Scientist: What surface does the binder cover on its target, the acyl carrier protein from Faecousia?

Colleague: A largely hydrophobic helical face, bordered by acidic residues and a loop. These structures and their effects on binding are computed, so they are informed guesses rather than measurements.

Scientist: The target sequence is: MTLERLIRVAQTALEGSEADLGHVTAQTRLQEDLGLNSITMLMLMIGIEDEFSICFPTERLPELHTVGDVVAVIEELLHAPA

The starting minibinder is: SNEKAKEILKIFSKFLRKRFERTKSRETLKEAFDYVQEILKNNKELTPEEIEEIMEKLEELFEELMEMIEELEN

Predicted complex (target, then binder):
Amino acid sequence: MTLERLIRVAQTALEGSEADLGHVTAQTRLQEDLGLNSITMLMLMIGIEDEFSICFPTERLPELHTVGDVVAVIEELLHAPA
Amino acid sequence: SNEKAKEILKIFSKFLRKRFERTKSRETLKEAFDYVQEILKNNKELTPEEIEEIMEKLEELFEELMEMIEELEN
């Protein structure tokens, strides 16, 4: 569910990029498999924040290596008080 | 390159405005500003002149948003 929503958000947020979003799993690597860089990661984060109504802590961004890492932080923030 | 610089400025400006709108927090906005500055300083695709221009515009936006937070507190 969160992964499926994240993939849809990524398709919109990264529409202008070369990222291949057709075969994404929790183990898909953000940089190595999807080719994301700091700017495209920021584009993705903006879309995630809008979709899930959360504020993604910028200090957590370097911790994100896989799609599963992103999902885990989203779910953590959705279950935490604002 | 000029088009890439404009796009980066647009993306970074959007990020700062969204953080302001969502939180109204000086600390959160400063963290966002520092983050985008670091990305920009490490960018290899833009000229130093393009980087400096973007930095100046982001600084102006940051100061504007910080002032708006101050106004909300009064």

In terms of binding, is the R19K/E31I variant an improvement or a regression?

Colleague: A large predicted improvement, and it becomes the parent, the design that further substitutions build on. In binder helix 1, K19 keeps arginine's salt bridge to target E49 and hydrogen bond to the F56 backbone. In helix 2, E31 sits near target E59, whereas I31 rests against target T58. Trading repulsion for packing plausibly helps, though neither substitution is tested alone.

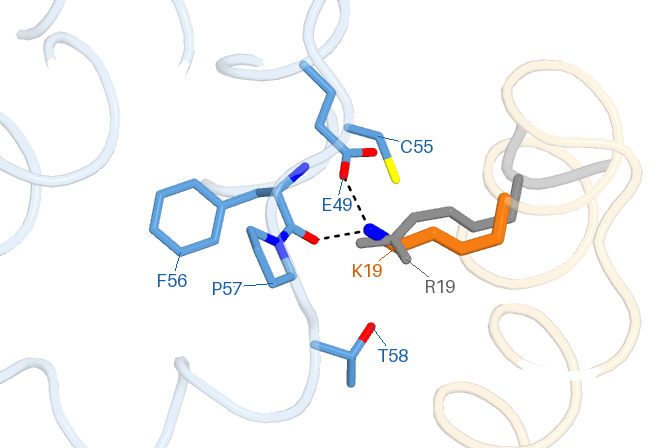
R19K beside target E49, F56 and T58, with the old side chain gray, the new one orange and target residues blue. Dashes in these pictures mark polar contacts in a single prediction; the description keeps to bonds found in a majority of the models.

Scientist: Would I11L/K19I be a stronger or a weaker candidate?

Colleague: Far weaker, it seems: the prediction cannot place it reliably on the target. In the parent, helix 1 residue I11 touches target M43. Isoleucine at binder position 19 cannot form lysine's salt bridge or hydrogen bond, a possible cause, but there are no dependable new contacts to inspect.

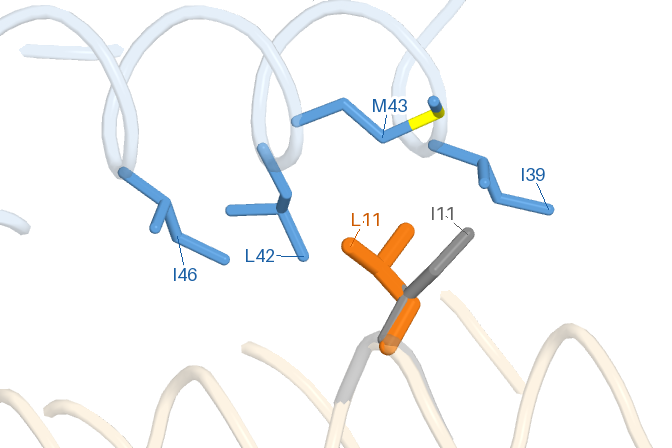
I11L overlaid on the parent's pose, near target I39, L42, M43 and I46.

Scientist: Is F12M/T23S better, worse or the same for binding?

Colleague: Better, by prediction, and both helix 1 substitutions are carried forward. Binder F12 packs against target I39 and L42, which methionine only grazes, and serine similarly lightens threonine's contact with target C55. Binder K19 loses C55, while I11 gains target L42. Less bulk may let the helix settle, but the contacts do not clearly explain the gain.

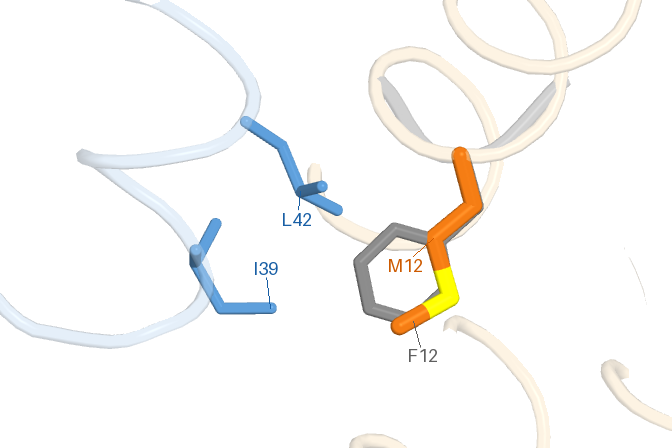
F12M beside target I39 and L42.

Scientist: If I11E/Y35F were made, would it gain or lose grip?

Colleague: Its predicted grip would loosen greatly. Binder I11 now lies against target I39, L42 and M43, and glutamate retains only M43. In helix 2, F35 keeps tyrosine's contacts with target L42, T58, L61 and P62. A charge on a greasy patch is the likelier culprit, though the missing hydroxyl could matter too.

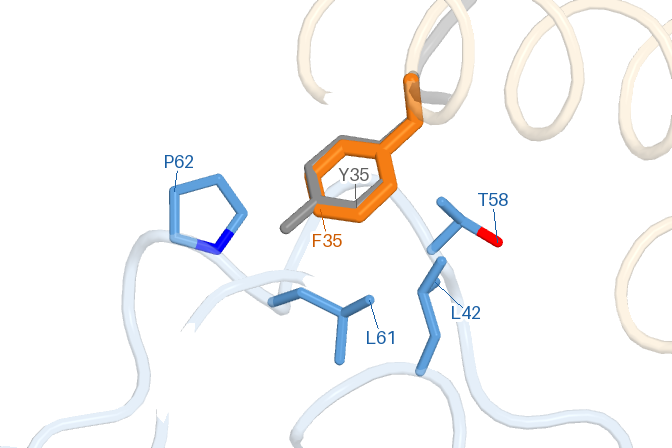
Y35F among target L42, T58, L61 and P62.

Scientist: Does R22Y/Y35F improve on the parent or regress?

Colleague: It regresses in the prediction. Binder R22, in helix 1, forms a salt bridge with target D50 and a hydrogen bond to the E49 backbone. Tyrosine loses both and lies along target S53, I54 and C55. Binder F35 again keeps its contacts, so I suspect the lost polar bonds.

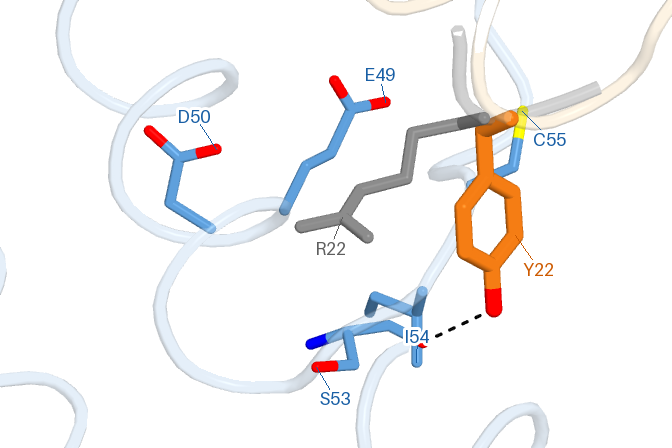
R22Y near target E49, D50, S53, I54 and C55.

Scientist: Would F15L/S23T make a stronger or a weaker binder?

Colleague: Weaker, it is predicted. Binder F15, in helix 1, spans target L42, I46 and T58, whereas leucine reaches only M45 and I46. Binder T23 restores packing with target C55, but I31 loses target T58. The ring may bridge this patch in a way leucine cannot.

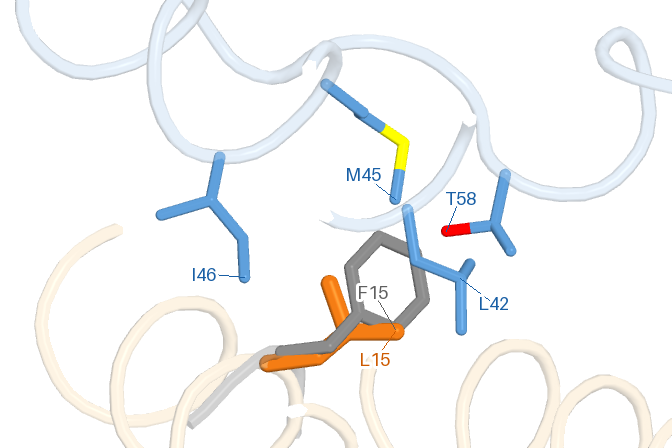
F15L among target L42, M45, I46 and T58.

Scientist: How does F15N/I39K compare: better, worse or the same?

Colleague: Worse, as modelled. Small, polar asparagine replaces the ring and merely brushes target L42, M45 and I46. Binder I39, in helix 2, touches target S38 and L42, and lysine keeps only S38. Both changes remove hydrophobic cover from target L42, which may account for the decline.

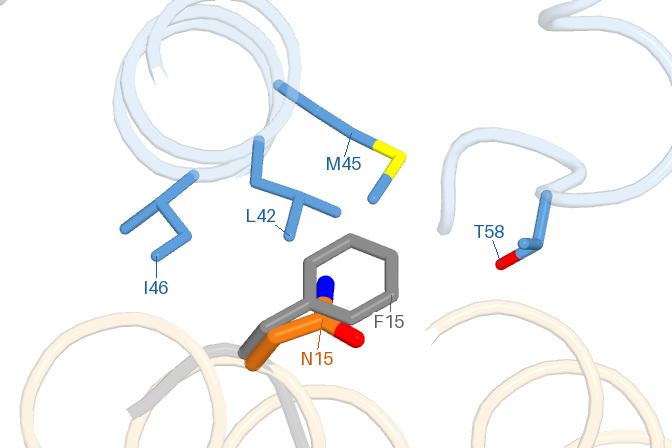
F15N near target L42, M45, I46 and T58.

Scientist: What would happen to the grip with I11M/I39Y?

Colleague: It is expected to loosen sharply. Binder M11 keeps target I39 and L42 but loses M43. Binder Y39 keeps target S38 and exchanges L42 for target I39, while binder F15 shifts from target I46 to M45. The longer side chains may disturb the fit, though their shares cannot be separated.

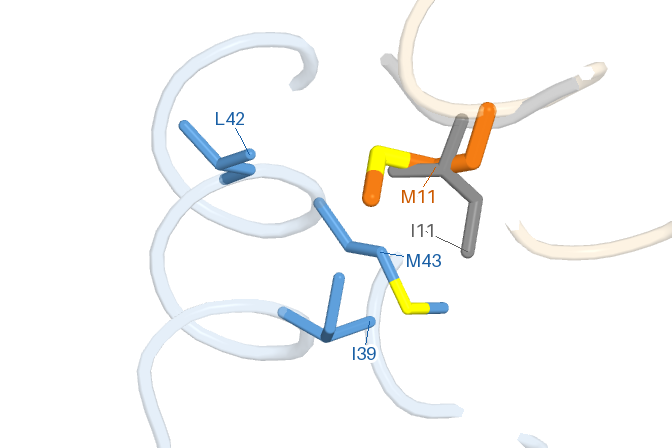
I11M beside target I39, L42 and M43.

Scientist: Is I11T/K14E an improvement or a regression?

Colleague: Neither; its predicted binding is on par, and the parent stays. Binder T11 holds target I39 and L42, and binder E7 picks up the M43 contact it drops. In helix 1, E14 leans on target I46 as lysine does. Threonine's branched shape may let it stand in for isoleucine.

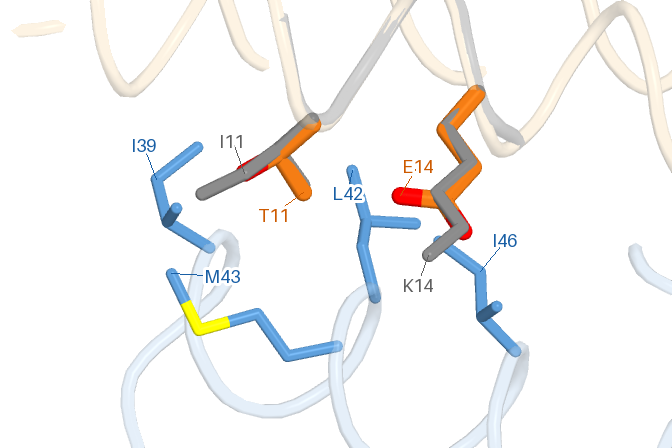
I11T and K14E near target I39, L42, M43 and I46.

Scientist: Would K14T/Q37I be a stronger or a weaker candidate?

Colleague: Neither; it seems equivalent in the prediction. Threonine preserves lysine's contact with target I46, suggesting that binder position 14 needs no particular charge. Binder position 37, in helix 2, makes no lasting target contact as either glutamine or isoleucine.

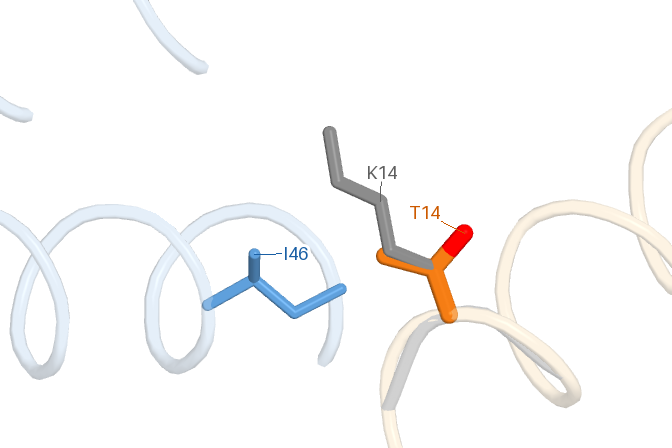
K14T beside target I46.

Scientist: Is R22K/Y35L better, worse or the same as the parent?

Colleague: Its computed binding is worse. Binder K22 preserves arginine's bonds to target D50 and the E49 backbone, though it leaves S53. Binder L35 keeps only target T58, giving up L42, L61 and P62, and binder F15 loses T58. Losing the broad aromatic surface is the more plausible cause.

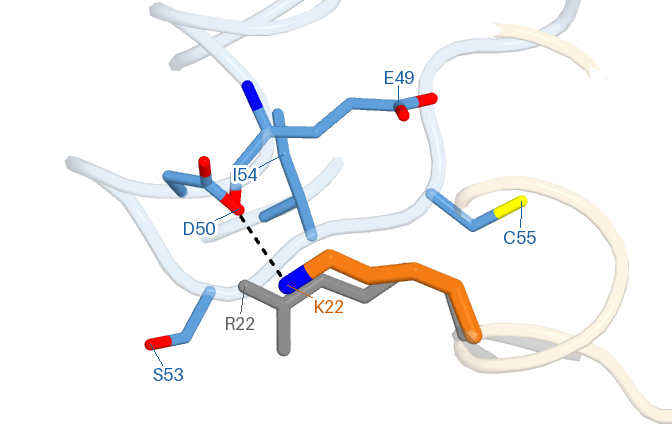
R22K near target E49, D50, S53 and C55.

Scientist: Would F15I/R22E tighten or loosen the grip?

Colleague: Loosen it greatly, the prediction says. Binder I15 keeps target L42 and I46 but swaps T58 for M45. Binder E22 loses arginine's polar bonds and brings negative charge near target E49. Repulsion probably compounds the loss of the ring, despite a new salt bridge from binder K18 to target E49.

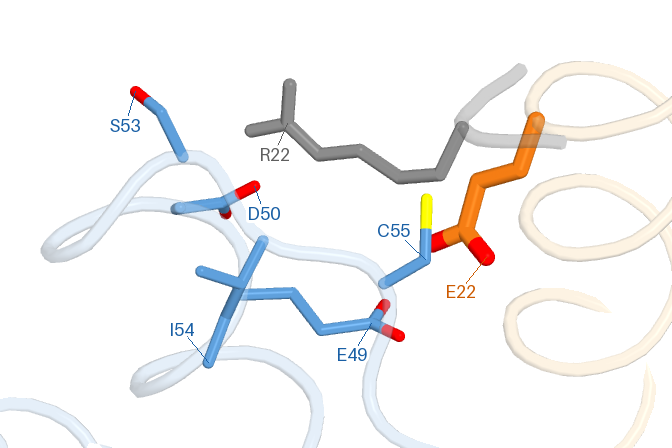
R22E near target E49, D50 and C55.

Scientist: For binding, is F15M/S23D an improvement or a regression?

Colleague: A predicted regression. Binder M15 also trades target T58 for M45, and D23 presses on target C55, which serine only skims. Binder I11 loses target I39 and L42, and I31 loses T58. Every replacement for F15 gives up T58, suggesting that its reach matters, although each comes with a second substitution.

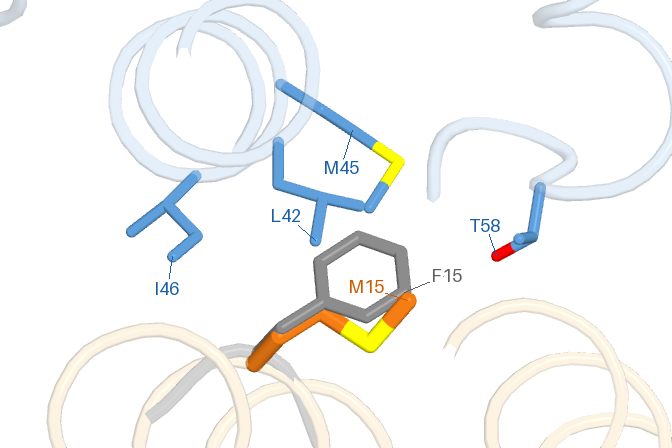
F15M among target L42, M45, I46 and T58.

Scientist: Would I11T/K18E be stronger or weaker?

Colleague: Neither; predicted binding is about equal. Binder T11 again retains target I39 and L42 without M43. In helix 1, E18 replaces lysine's salt bridge to target D50 with a like charge near E49 and D50. The contacts do not explain why this is tolerated, but that bridge appears dispensable.

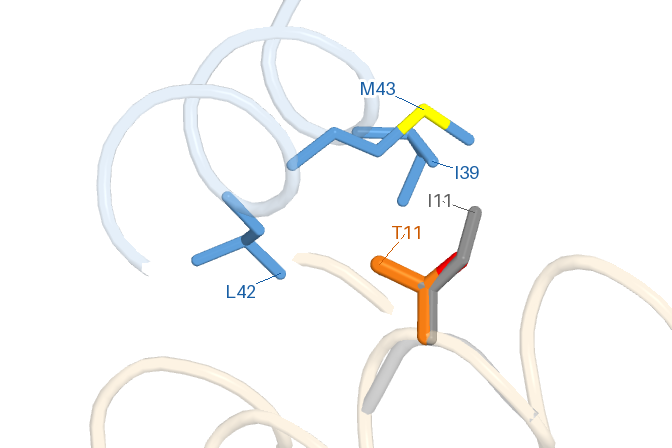
I11T beside target I39, L42 and M43.

Scientist: Is I8A/V36R better, worse or the same?

Colleague: Far worse in the prediction, with no dependable binding arrangement. In the parent, helix 1 residue I8 covers target I39, and helix 2 residue V36 grazes target L42. Alanine removes hydrophobic bulk, and arginine puts a long, charged chain beside a nonpolar patch. Either might disrupt the interface or the binder's own packing.

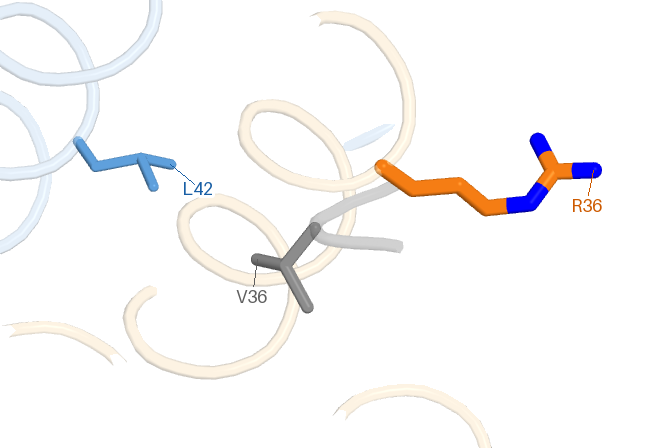
V36R overlaid on the parent's pose, near target L42.

Scientist: If M12Y/V36W were made, would it gain or lose grip?

Colleague: Its modelled grip would loosen. Both old side chains touch the target only lightly, whereas binder Y12 packs against target L42, and W36 against M41, L42 and L61. But binder I11 loses target I39, F15 loses T58, and Y35 loses L42. The added rings may crowd out useful contacts.

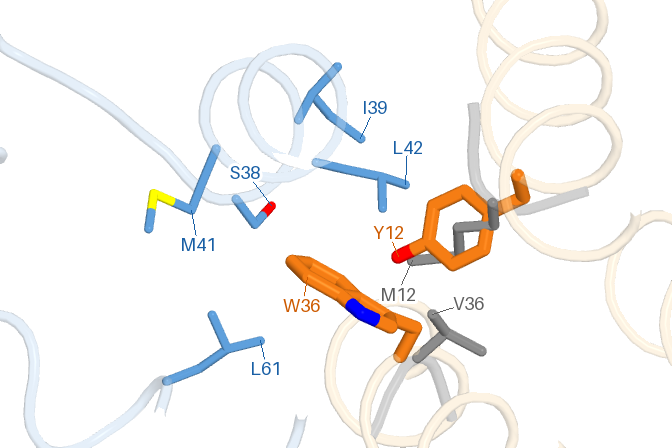
V36W and M12Y near target I39, M41, L42 and L61.

Scientist: Is M12A/E27R an improvement or a regression?

Colleague: Neither; it is predicted to perform on par. Methionine brushes target I39 and L42, and alanine just L42, so binder position 12 seems to need little bulk. Binder position 27, in helix 2, has no persistent target contact with either charge.

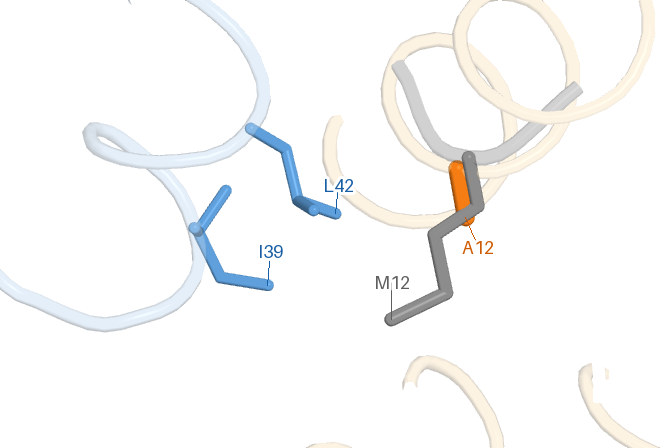
M12A near target I39 and L42.

Scientist: Which design is best overall?

Colleague: The parent carrying F12M/R19K/T23S/E31I, with a confidently modelled interface and far better predicted binding than the start. Its sequence is: SNEKAKEILKIMSKFLRKKFERSKSRETLKIAFDYVQEILKNNKELTPEEIEEIMEKLEELFEELMEMIEELEN

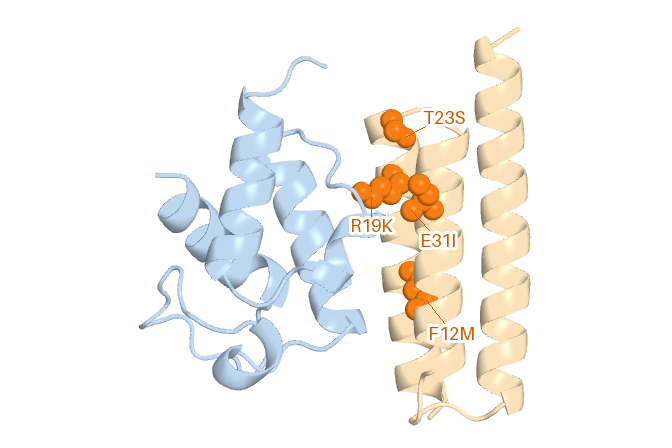
The final complex, with the target pale blue, the binder pale orange and side chains that differ from the start as orange spheres.

Scientist: What does this target want from a binder?

Colleague: The predictions favor hydrophobic cover with positive charge along one edge, though paired substitutions make each position's role an inference. Binder I8, I11 and I39 cover the target patch formed by S38, I39, L42 and M43, with threonine tolerated at binder position 11. Aromatic rings at binder positions 15 and 35 link target L42 to T58, with F15 also reaching I46, and Y35 reaching L61 and P62. Nonpolar binder I31 suits target T58, beside acidic E59.

Along the edge, binder K19 pairs with target E49 and hydrogen-bonds to T58 and the F56 backbone, while R22 engages D50 and the E49 backbone. Binder positions 14, 18, 27 and 37 appear permissive, and the best design has methionine at 12 and serine at 23.

The predictions argue against removing the rings at binder positions 15 and 35, dropping the positive charge at 19 or 22, placing acids at 11 or 31, and crowding 12, 36 or 39 with large or charged side chains.